# Side-chain substitutions in a minibinder against a PemK/MazF family toxin

The target is a type II toxin-antitoxin system PemK/MazF family toxin from Actinomycetota.

Target sequence: MARRPSRRRASRRDRARPLGRALGGPLTLGIHRGDLWWADVPGDKRRPVLVLTRERFIPRLTAVLVAPVTTTVRGIPTEVRMGPADGMPQPCAANFDNMFTLASGRFAQRITALPSTRLEDVCEAYRFAAEC

Starting minibinder: QETVTVELKNGARWTFSPELIEEFFDFAKNASIEFFKDMKENAEKELPYASEKQKKVAEKLIKELEEKIKELSQ

The two are predicted to dock like this:
């Protein structure tokens, strides 16, 4: 029995407001929670990042919370491990011990969206990293 | 700049600009031959529907995938 959380009433719910557009500046980028993007990370090389910020607030922000993705996998609870089943070319992990905010102008190119079935894993890794 | 989106068998999508192809292969250096074959097959399916600018990006991607697949087949 697959009891769905049913949080999603995906209707006319995209509540983007004109003022949010002015503040967020990212309306043209199409950044969404659960996306993987190539990003120009300050002090690092260009690498994939996983977008964490709650979907409704992304248009209102000039920077969003991300976790960097690397091919070093430690197997610890603060990682979201990914691989070919998620569309990544090899084993890799989003590292929630290294979460940071990234300015919207640093998002270079969208890669893919993490499957929605993986979003609970994202929340668990976040809770572990923040001890919630 | 023009981009190409390739959808893999499992529904995941990869979007490439010309600059990101090299970075992709660096990230994917330990990917399986099956992953590269999946991407190549699906990139080829998109060629007939691509614009001329998109064809250039797709053909560059396909050529590099072919080289990787050949390397891994040895």
């Amino acid at each position: 029995m697959a009891r769905r959380p049913s949080r999603r009433r995906a209707s006319r719910r995209d509540r983007a407001r004109p003022l949010g557009r002015a503040l967020g500046g990212p309306l043209t980028l199409g950044i969404h929670r659960g996306d993987l993007w190539w990003a120009d990370v300050p002090g690092d090389k260009r690498r994939p990042v996983l977008v964490l910020t709650r979907e409704r607030f992304i248009p209102r922000l000039t920077a969003v919370l991300v976790a960097p993705v690397t091919t070093t996998v430690r197997g610890i609870p603060t990682e979201v491990r990914m691989g070919p089943a998620d569309g990544m070319p090899q084993p890799c992990a989003a590292n929630f011990d290294n979460m940071f905010t990234l300015a919207s102008g640093r998002f270079a190119q969208r890669i893919t969206a993490l499957p929605s079935t993986r979003l609970e894993d994202v929340c668990e890794a976040y809770r572990f990293a923040a001890e919630c | 700049q023009e981009t190409v989106t390739v959808e893999l068998k499992n529904g995941a999508r990869w979007t490439f600009s010309p600059e990101l192809i090299e970075e992709f292969f660096d990230f994917a250096k330990n990917a399986s031959i099956e992953f590269f074959k999946d991407m190549k097959e699906n990139a080829e399916k998109e060629l007939p529907y691509a614009s001329e600018k998109q064809k250039k990006v797709a053909e560059k991607l396909i050529k590099e995938l072919e080289e990787k697949i050949k390397e891994l087949s040895q």

All structures and binding effects described here are computational predictions and remain to be tested in the laboratory.

## Round 1: E23→D and F35→W

Binder E23, in the first helix, lies against target W38 and forms a salt bridge with target R46. Binder F35, in the second helix, rests on target M88 and P89.

With E23→D and F35→W, predicted affinity increases, and both substitutions are kept. The shorter D23 preserves the salt bridge and the W38 contact. W35 still covers M88 and P89 and adds a hydrogen bond to the M88 backbone, which phenylalanine's ring cannot make. That bond plausibly helps, although neither substitution is tested alone.

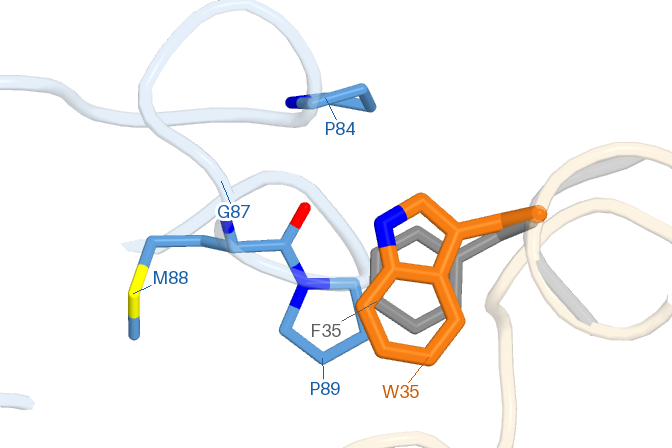
F35→W beside target G87, M88 and P89, with the old side chain in gray, the new one in orange and target residues in blue. Dashes in these pictures mark polar contacts in a single prediction; only those that persist from model to model count as bonds in the text.

## Round 2: A12→K and L20→V

In the binder's second strand, A12 only grazes target G87 and T112. L20, in its first helix, contacts target W38, R46 and Q109.

The variant comes out ahead in the prediction and becomes the best design so far. K12 reaches target D86 and G87, while V20 retains W38 and Q109. Binder L8 now meets G87, and binder E19 gains a backbone hydrogen bond to R46. Lysine may fill space that alanine leaves empty, and the smaller valine may let the helix settle closer.

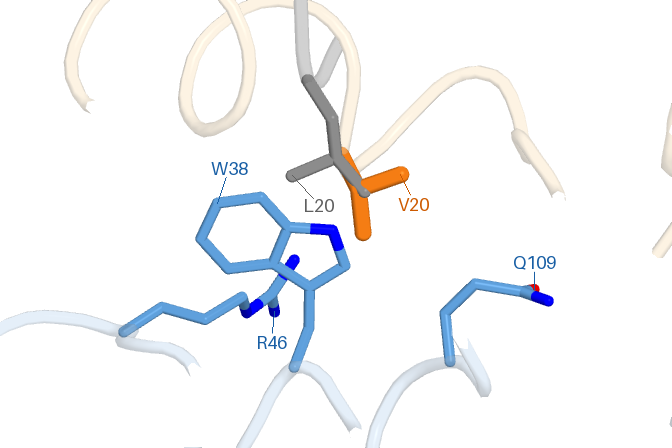
L20→V with target W38, R46 and Q109.

## Round 3: A28→N and A31→K

Binder A28, at the end of the first helix, and A31, in the following loop, both sit against target P89.

The pair is computed to be strongly unfavorable and is discarded. The binder can no longer be placed reliably on the target. Alanine permits a close approach to the proline ring, so larger polar side chains probably crowd it.

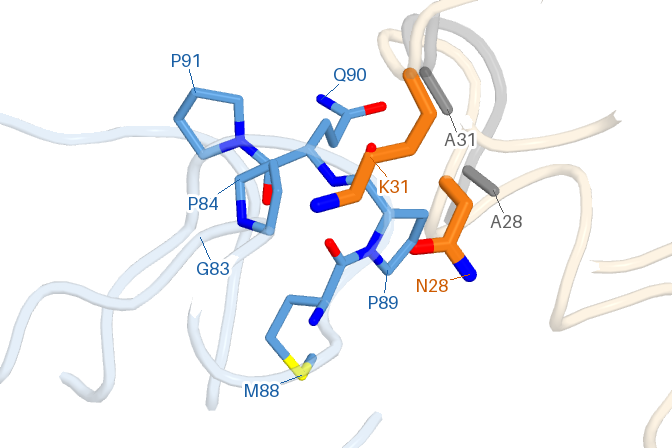
A28→N and A31→K near target M88, P89 and Q90, with the variant laid onto the earlier design's pose.

## Round 4: G11→F and D23→K

Binder G11, at the start of the second strand, has no persistent target contact. Binder D23 touches target W38 and pairs with target R46.

This variant is a much poorer predicted binder, with no dependable binding arrangement, and is set aside. Lysine puts a positive charge where an acid faced R46, probably turning attraction into repulsion. Losing the flexible glycine could also strain the binder's hairpin.

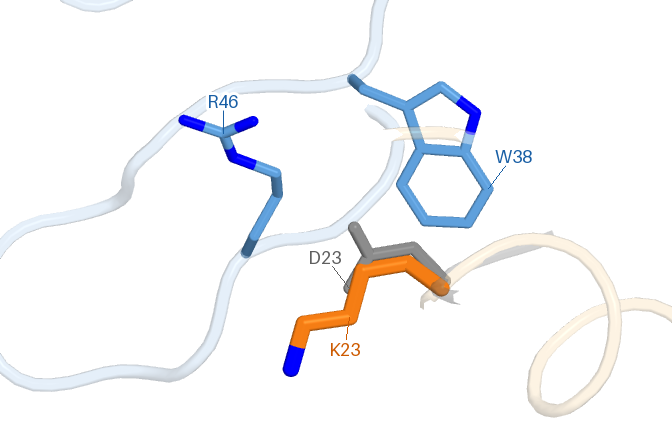
D23→K with target W38 and R46.

## Round 5: E19→L and D23→K

Binder E19 makes a backbone hydrogen bond to target R46, and D23, one helical turn away, supplies the salt bridge.

The modelled interaction gets far weaker, and neither substitution is retained. Again the binder's position is uncertain. D23→K is shared with the previous round, which points to the charge reversal, although removing the acid at position 19 may contribute.

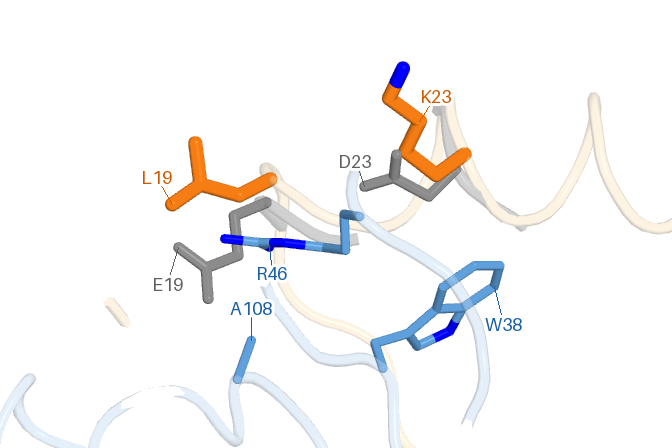
E19→L and D23→K near target W38, R46 and A108.

## Round 6: K12→A and F27→M

Binder K12 lies along target D86 and G87. F27, in the binder's first helix, occupies a largely hydrophobic pocket formed by target W38, P48, V69, T71, M88, P89 and C92.

Predicted affinity decreases sharply, so K12 and F27 stay. M27 loses V69, T71 and C92, while A12 merely brushes D86 and G87. Binder W14 also separates from target W38. Since an earlier design accommodates A12, the likelier cause is that slender methionine fills the pocket less fully than an aromatic ring.

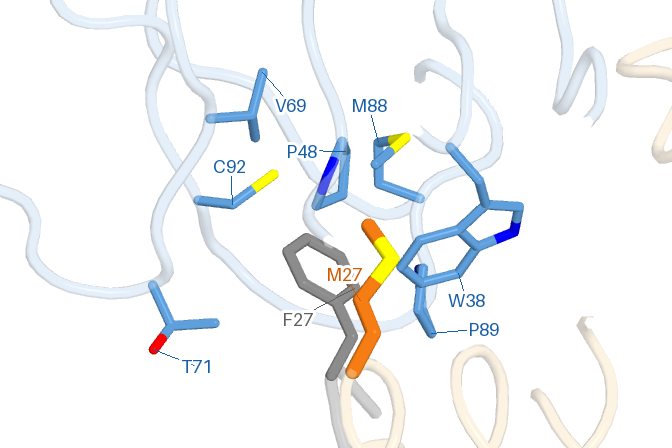
F27→M among target W38, P48, V69, T71, M88, P89 and C92.

## Round 7: V20→D and F27→L

Binder V20 contacts target W38 and Q109, and F27 fills the pocket on the other side of W38.

The variant comes out far behind in the prediction and is dropped. No trustworthy complex emerges. Aspartate would place a charge against the tryptophan ring, and leucine may be too small for the pocket; either could account for the loss.

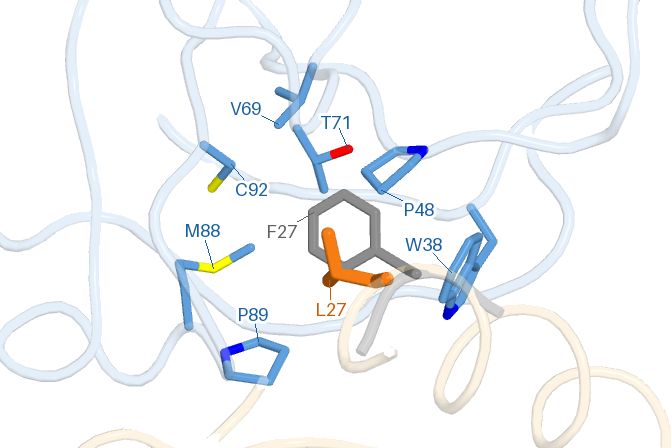
F27→L near target W38, V69, P89 and C92, with the variant laid onto the earlier design's pose.

## Round 8: E19→W and V20→Q

These substitutions replace binder E19, with its backbone bond to target R46, and binder V20, which adjoins target W38 and Q109.

Together they are computed to be highly unfavorable, leaving the best design so far unchanged. W19 touches target A108 and the R46 bond disappears. Q20 keeps valine's partners, but binder W14 loses W38 and binder D23 fits less closely against R46. The added bulk seems to disturb neighboring contacts, and glutamine is a polar partner for W38.

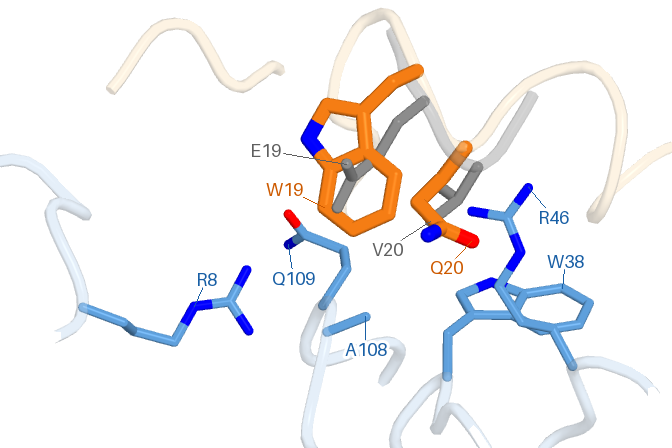
E19→W and V20→Q with target W38, R46, A108 and Q109.

## Round 9: L8→D and F24→V

L8, in the binder's first strand, rests against target G87. Binder F24 makes only marginal contact with target W38.

The modelled interaction becomes much weaker, with no well-defined placement, and the variant is abandoned. These modest contacts hardly explain the loss. Both residues may support the binder's own core, and D8 would also bring a negative charge near target D86.

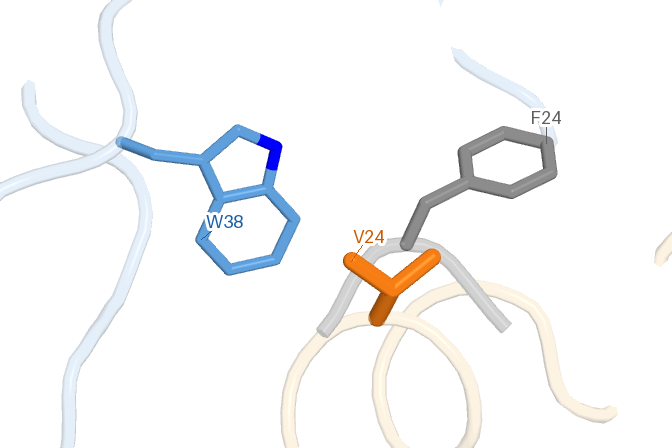
F24→V beside target W38.

## Round 10: R13→N and M39→L

Binder R13, in the second strand, hydrogen-bonds to target T112 through its backbone. M39, in the binder's second helix, has no lasting target contact.

The result is a better predicted binder, and both substitutions are carried forward. N13 keeps the backbone bond and adds a side-chain hydrogen bond to T112, a pairing that suits a short amide. L39 remains clear of the target, making N13 the more apparent explanation, though an effect on the binder's fold is possible.

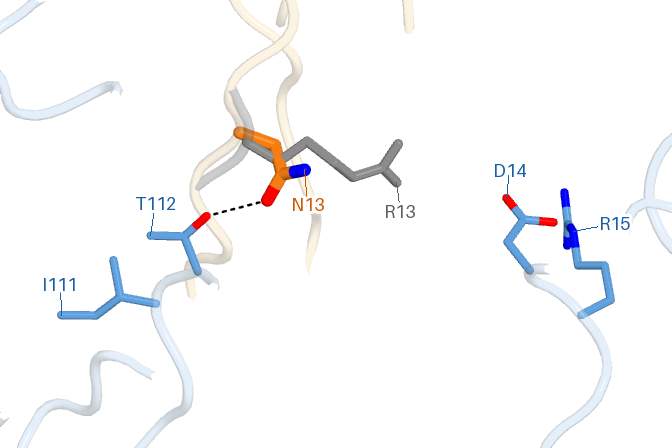
R13→N with target D14, R15, I111 and T112.

## Round 11: E19→D and K55→R

Binder E19 has its backbone bond to target R46, whereas K55, in the binder's third helix, makes no consistent contact.

Predicted affinity is essentially unchanged, and the pair is not adopted. D19 forms a salt bridge with R46 in place of the backbone bond, and R55 finds no partner. One polar interaction may simply compensate for the other.

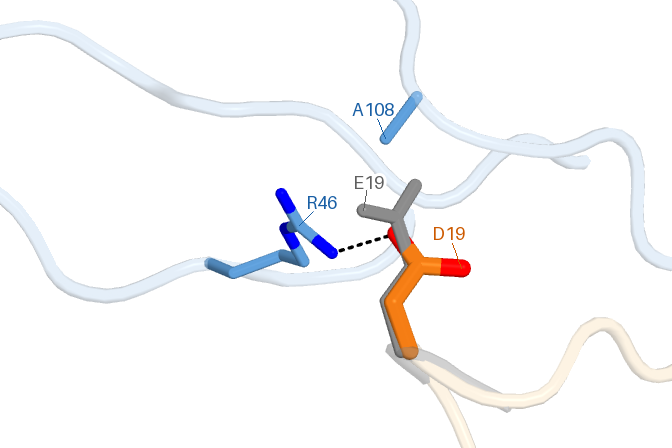
E19→D near target R46 and A108.

## Round 12: L8→Y and D23→G

Binder L8 touches target G87, while binder D23 contacts target W38 and carries the salt bridge to R46.

This combination falls far behind in the prediction and is not kept. Y8 gains a hydrogen bond to the G87 backbone, but G23 loses the salt bridge and scarcely reaches W38. Hydrogen bonds from binder N10 to target P84 and from binder N13 to target T112 also vanish. Removing the acid is a likely cause, although the bulky tyrosine may displace the hairpin.

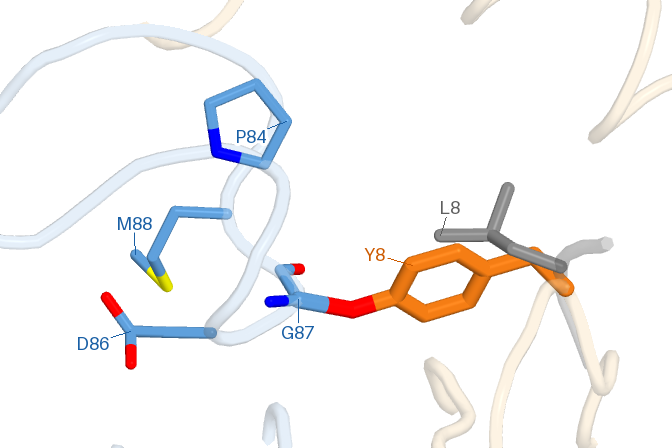
L8→Y with target P84, D86, G87 and M88.

## Round 13: K12→Y and E19→Q

Binder K12 now contacts target D86, G87 and P115, and binder E19 retains its backbone bond to target R46.

Predicted affinity decreases, and both substitutions are dropped. Y12 keeps lysine's contacts and adds a hydrogen bond to the target A85 backbone, while Q19 preserves the R46 bond. However, the binder shifts, and its N10, S17 and F27 lose target P84, Q109 and M88, respectively. That displacement, or the loss of charges complementary to D86 and R46, may outweigh the new bond.

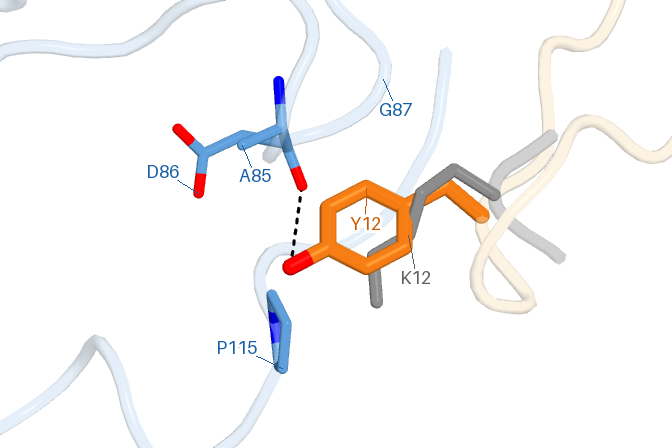
K12→Y with target A85, D86, G87 and P115.

## Round 14: E19→D and N42→G

Binder E19, backbone-bonded to target R46, is replaced together with N42, a residue of the binder's second helix with no regular target contact.

The modelled interaction gets stronger, making this the best design so far. D19 forms a salt bridge with R46, G42 stays off the target, and binder F27 loses target M88. Because E19→D gives no gain in round 11, the salt bridge is an incomplete explanation. N42→G may help indirectly, or K55→R may have masked a benefit.

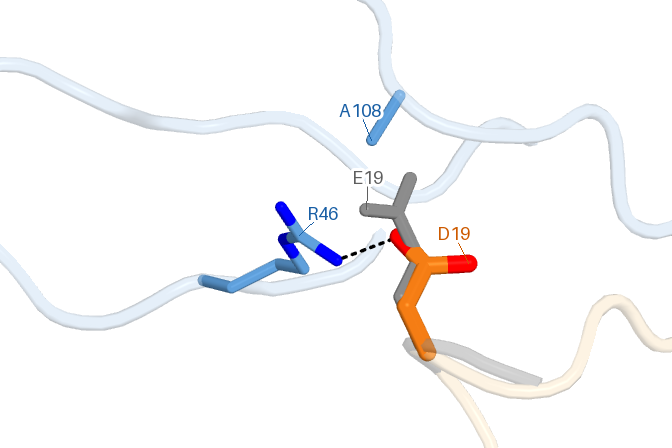
E19→D beside target R46 and A108.

## Round 15: A31→K and Y49→F

Binder A31 sits against target P89, and Y49, in the binder's second helix, lies against target R4.

The variant is a far poorer predicted binder and is discarded. Its placement is unresolved, as in round 3, which also contains A31→K. Since Y49→F removes only a hydroxyl group, crowding by lysine at P89 is the more probable cause.

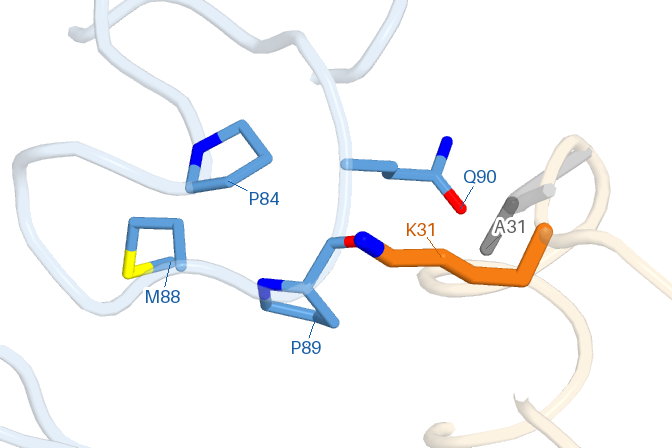
A31→K with target P84, M88, P89 and Q90.

## Round 16: L8→Q and E46→M

Binder L8 contacts target G87. Binder E46, in the second helix, forms salt bridges with target R4 and R7.

The prediction comes out about level, and the best design so far stands. Q8 keeps the G87 contact and hydrogen-bonds to its backbone, while binder W14 loses its own bond there and its contact with target W38. M46 gives up the salt bridges. These may be dispensable, or Q8 may offset their loss.

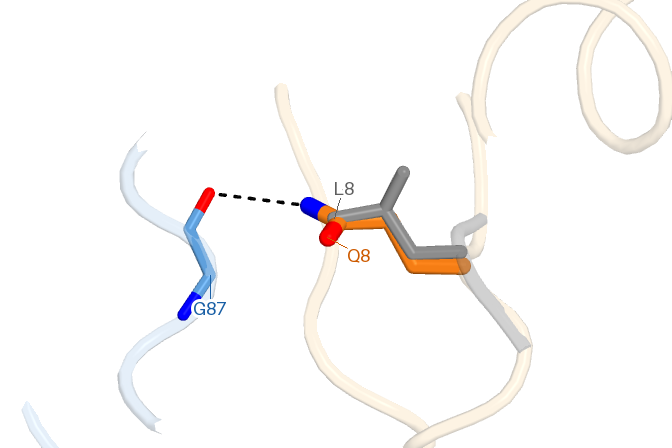
L8→Q beside target G87.

## The final design and what the target favors

The best design overall comes from round 14 and combines A12→K, R13→N, E19→D, L20→V, E23→D, F35→W, M39→L and N42→G. It is a far better predicted binder than the starting design, and its interface is modelled with confidence.

Final minibinder: QETVTVELKNGKNWTFSPDVIEDFFDFAKNASIEWFKDLKEGAEKELPYASEKQKKVAEKLIKELEEKIKELSQ

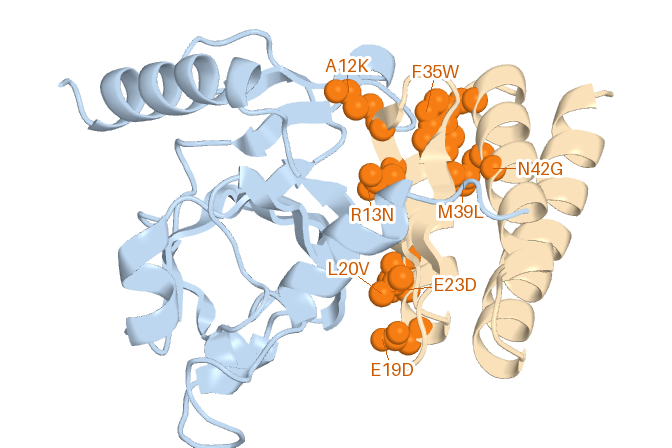
The final complex, with the target in pale blue, the binder in pale orange and side chains that differ from the start as orange spheres.

Because substitutions come in pairs, preferences at individual positions are inferences. The predictions favor a hydrophobic center: binder F27 in the pocket between target W38 and P89, flanked by binder W14 and a compact nonpolar residue at position 20. Around target P89 they favor alanine at binder positions 28 and 31, with tryptophan at 35 covering the surface and bonding to the target M88 backbone.

At the edges, the predictions favor acids at binder positions 19 and 23 facing target R46, lysine at 12 beside target D86, and asparagine at 13 bonding to target T112. Backbone hydrogen bonds from binder T15 to target I111, and from binder K29 and N30 to target Q90, are also part of the modelled interface.

The predictions argue against lysine or glycine at binder position 23, nonaromatic replacements at 27, polar residues at 20 and bulky residues at 31. They also caution against tyrosine at 8 or 12, where a new hydrogen bond comes with the loss of established contacts.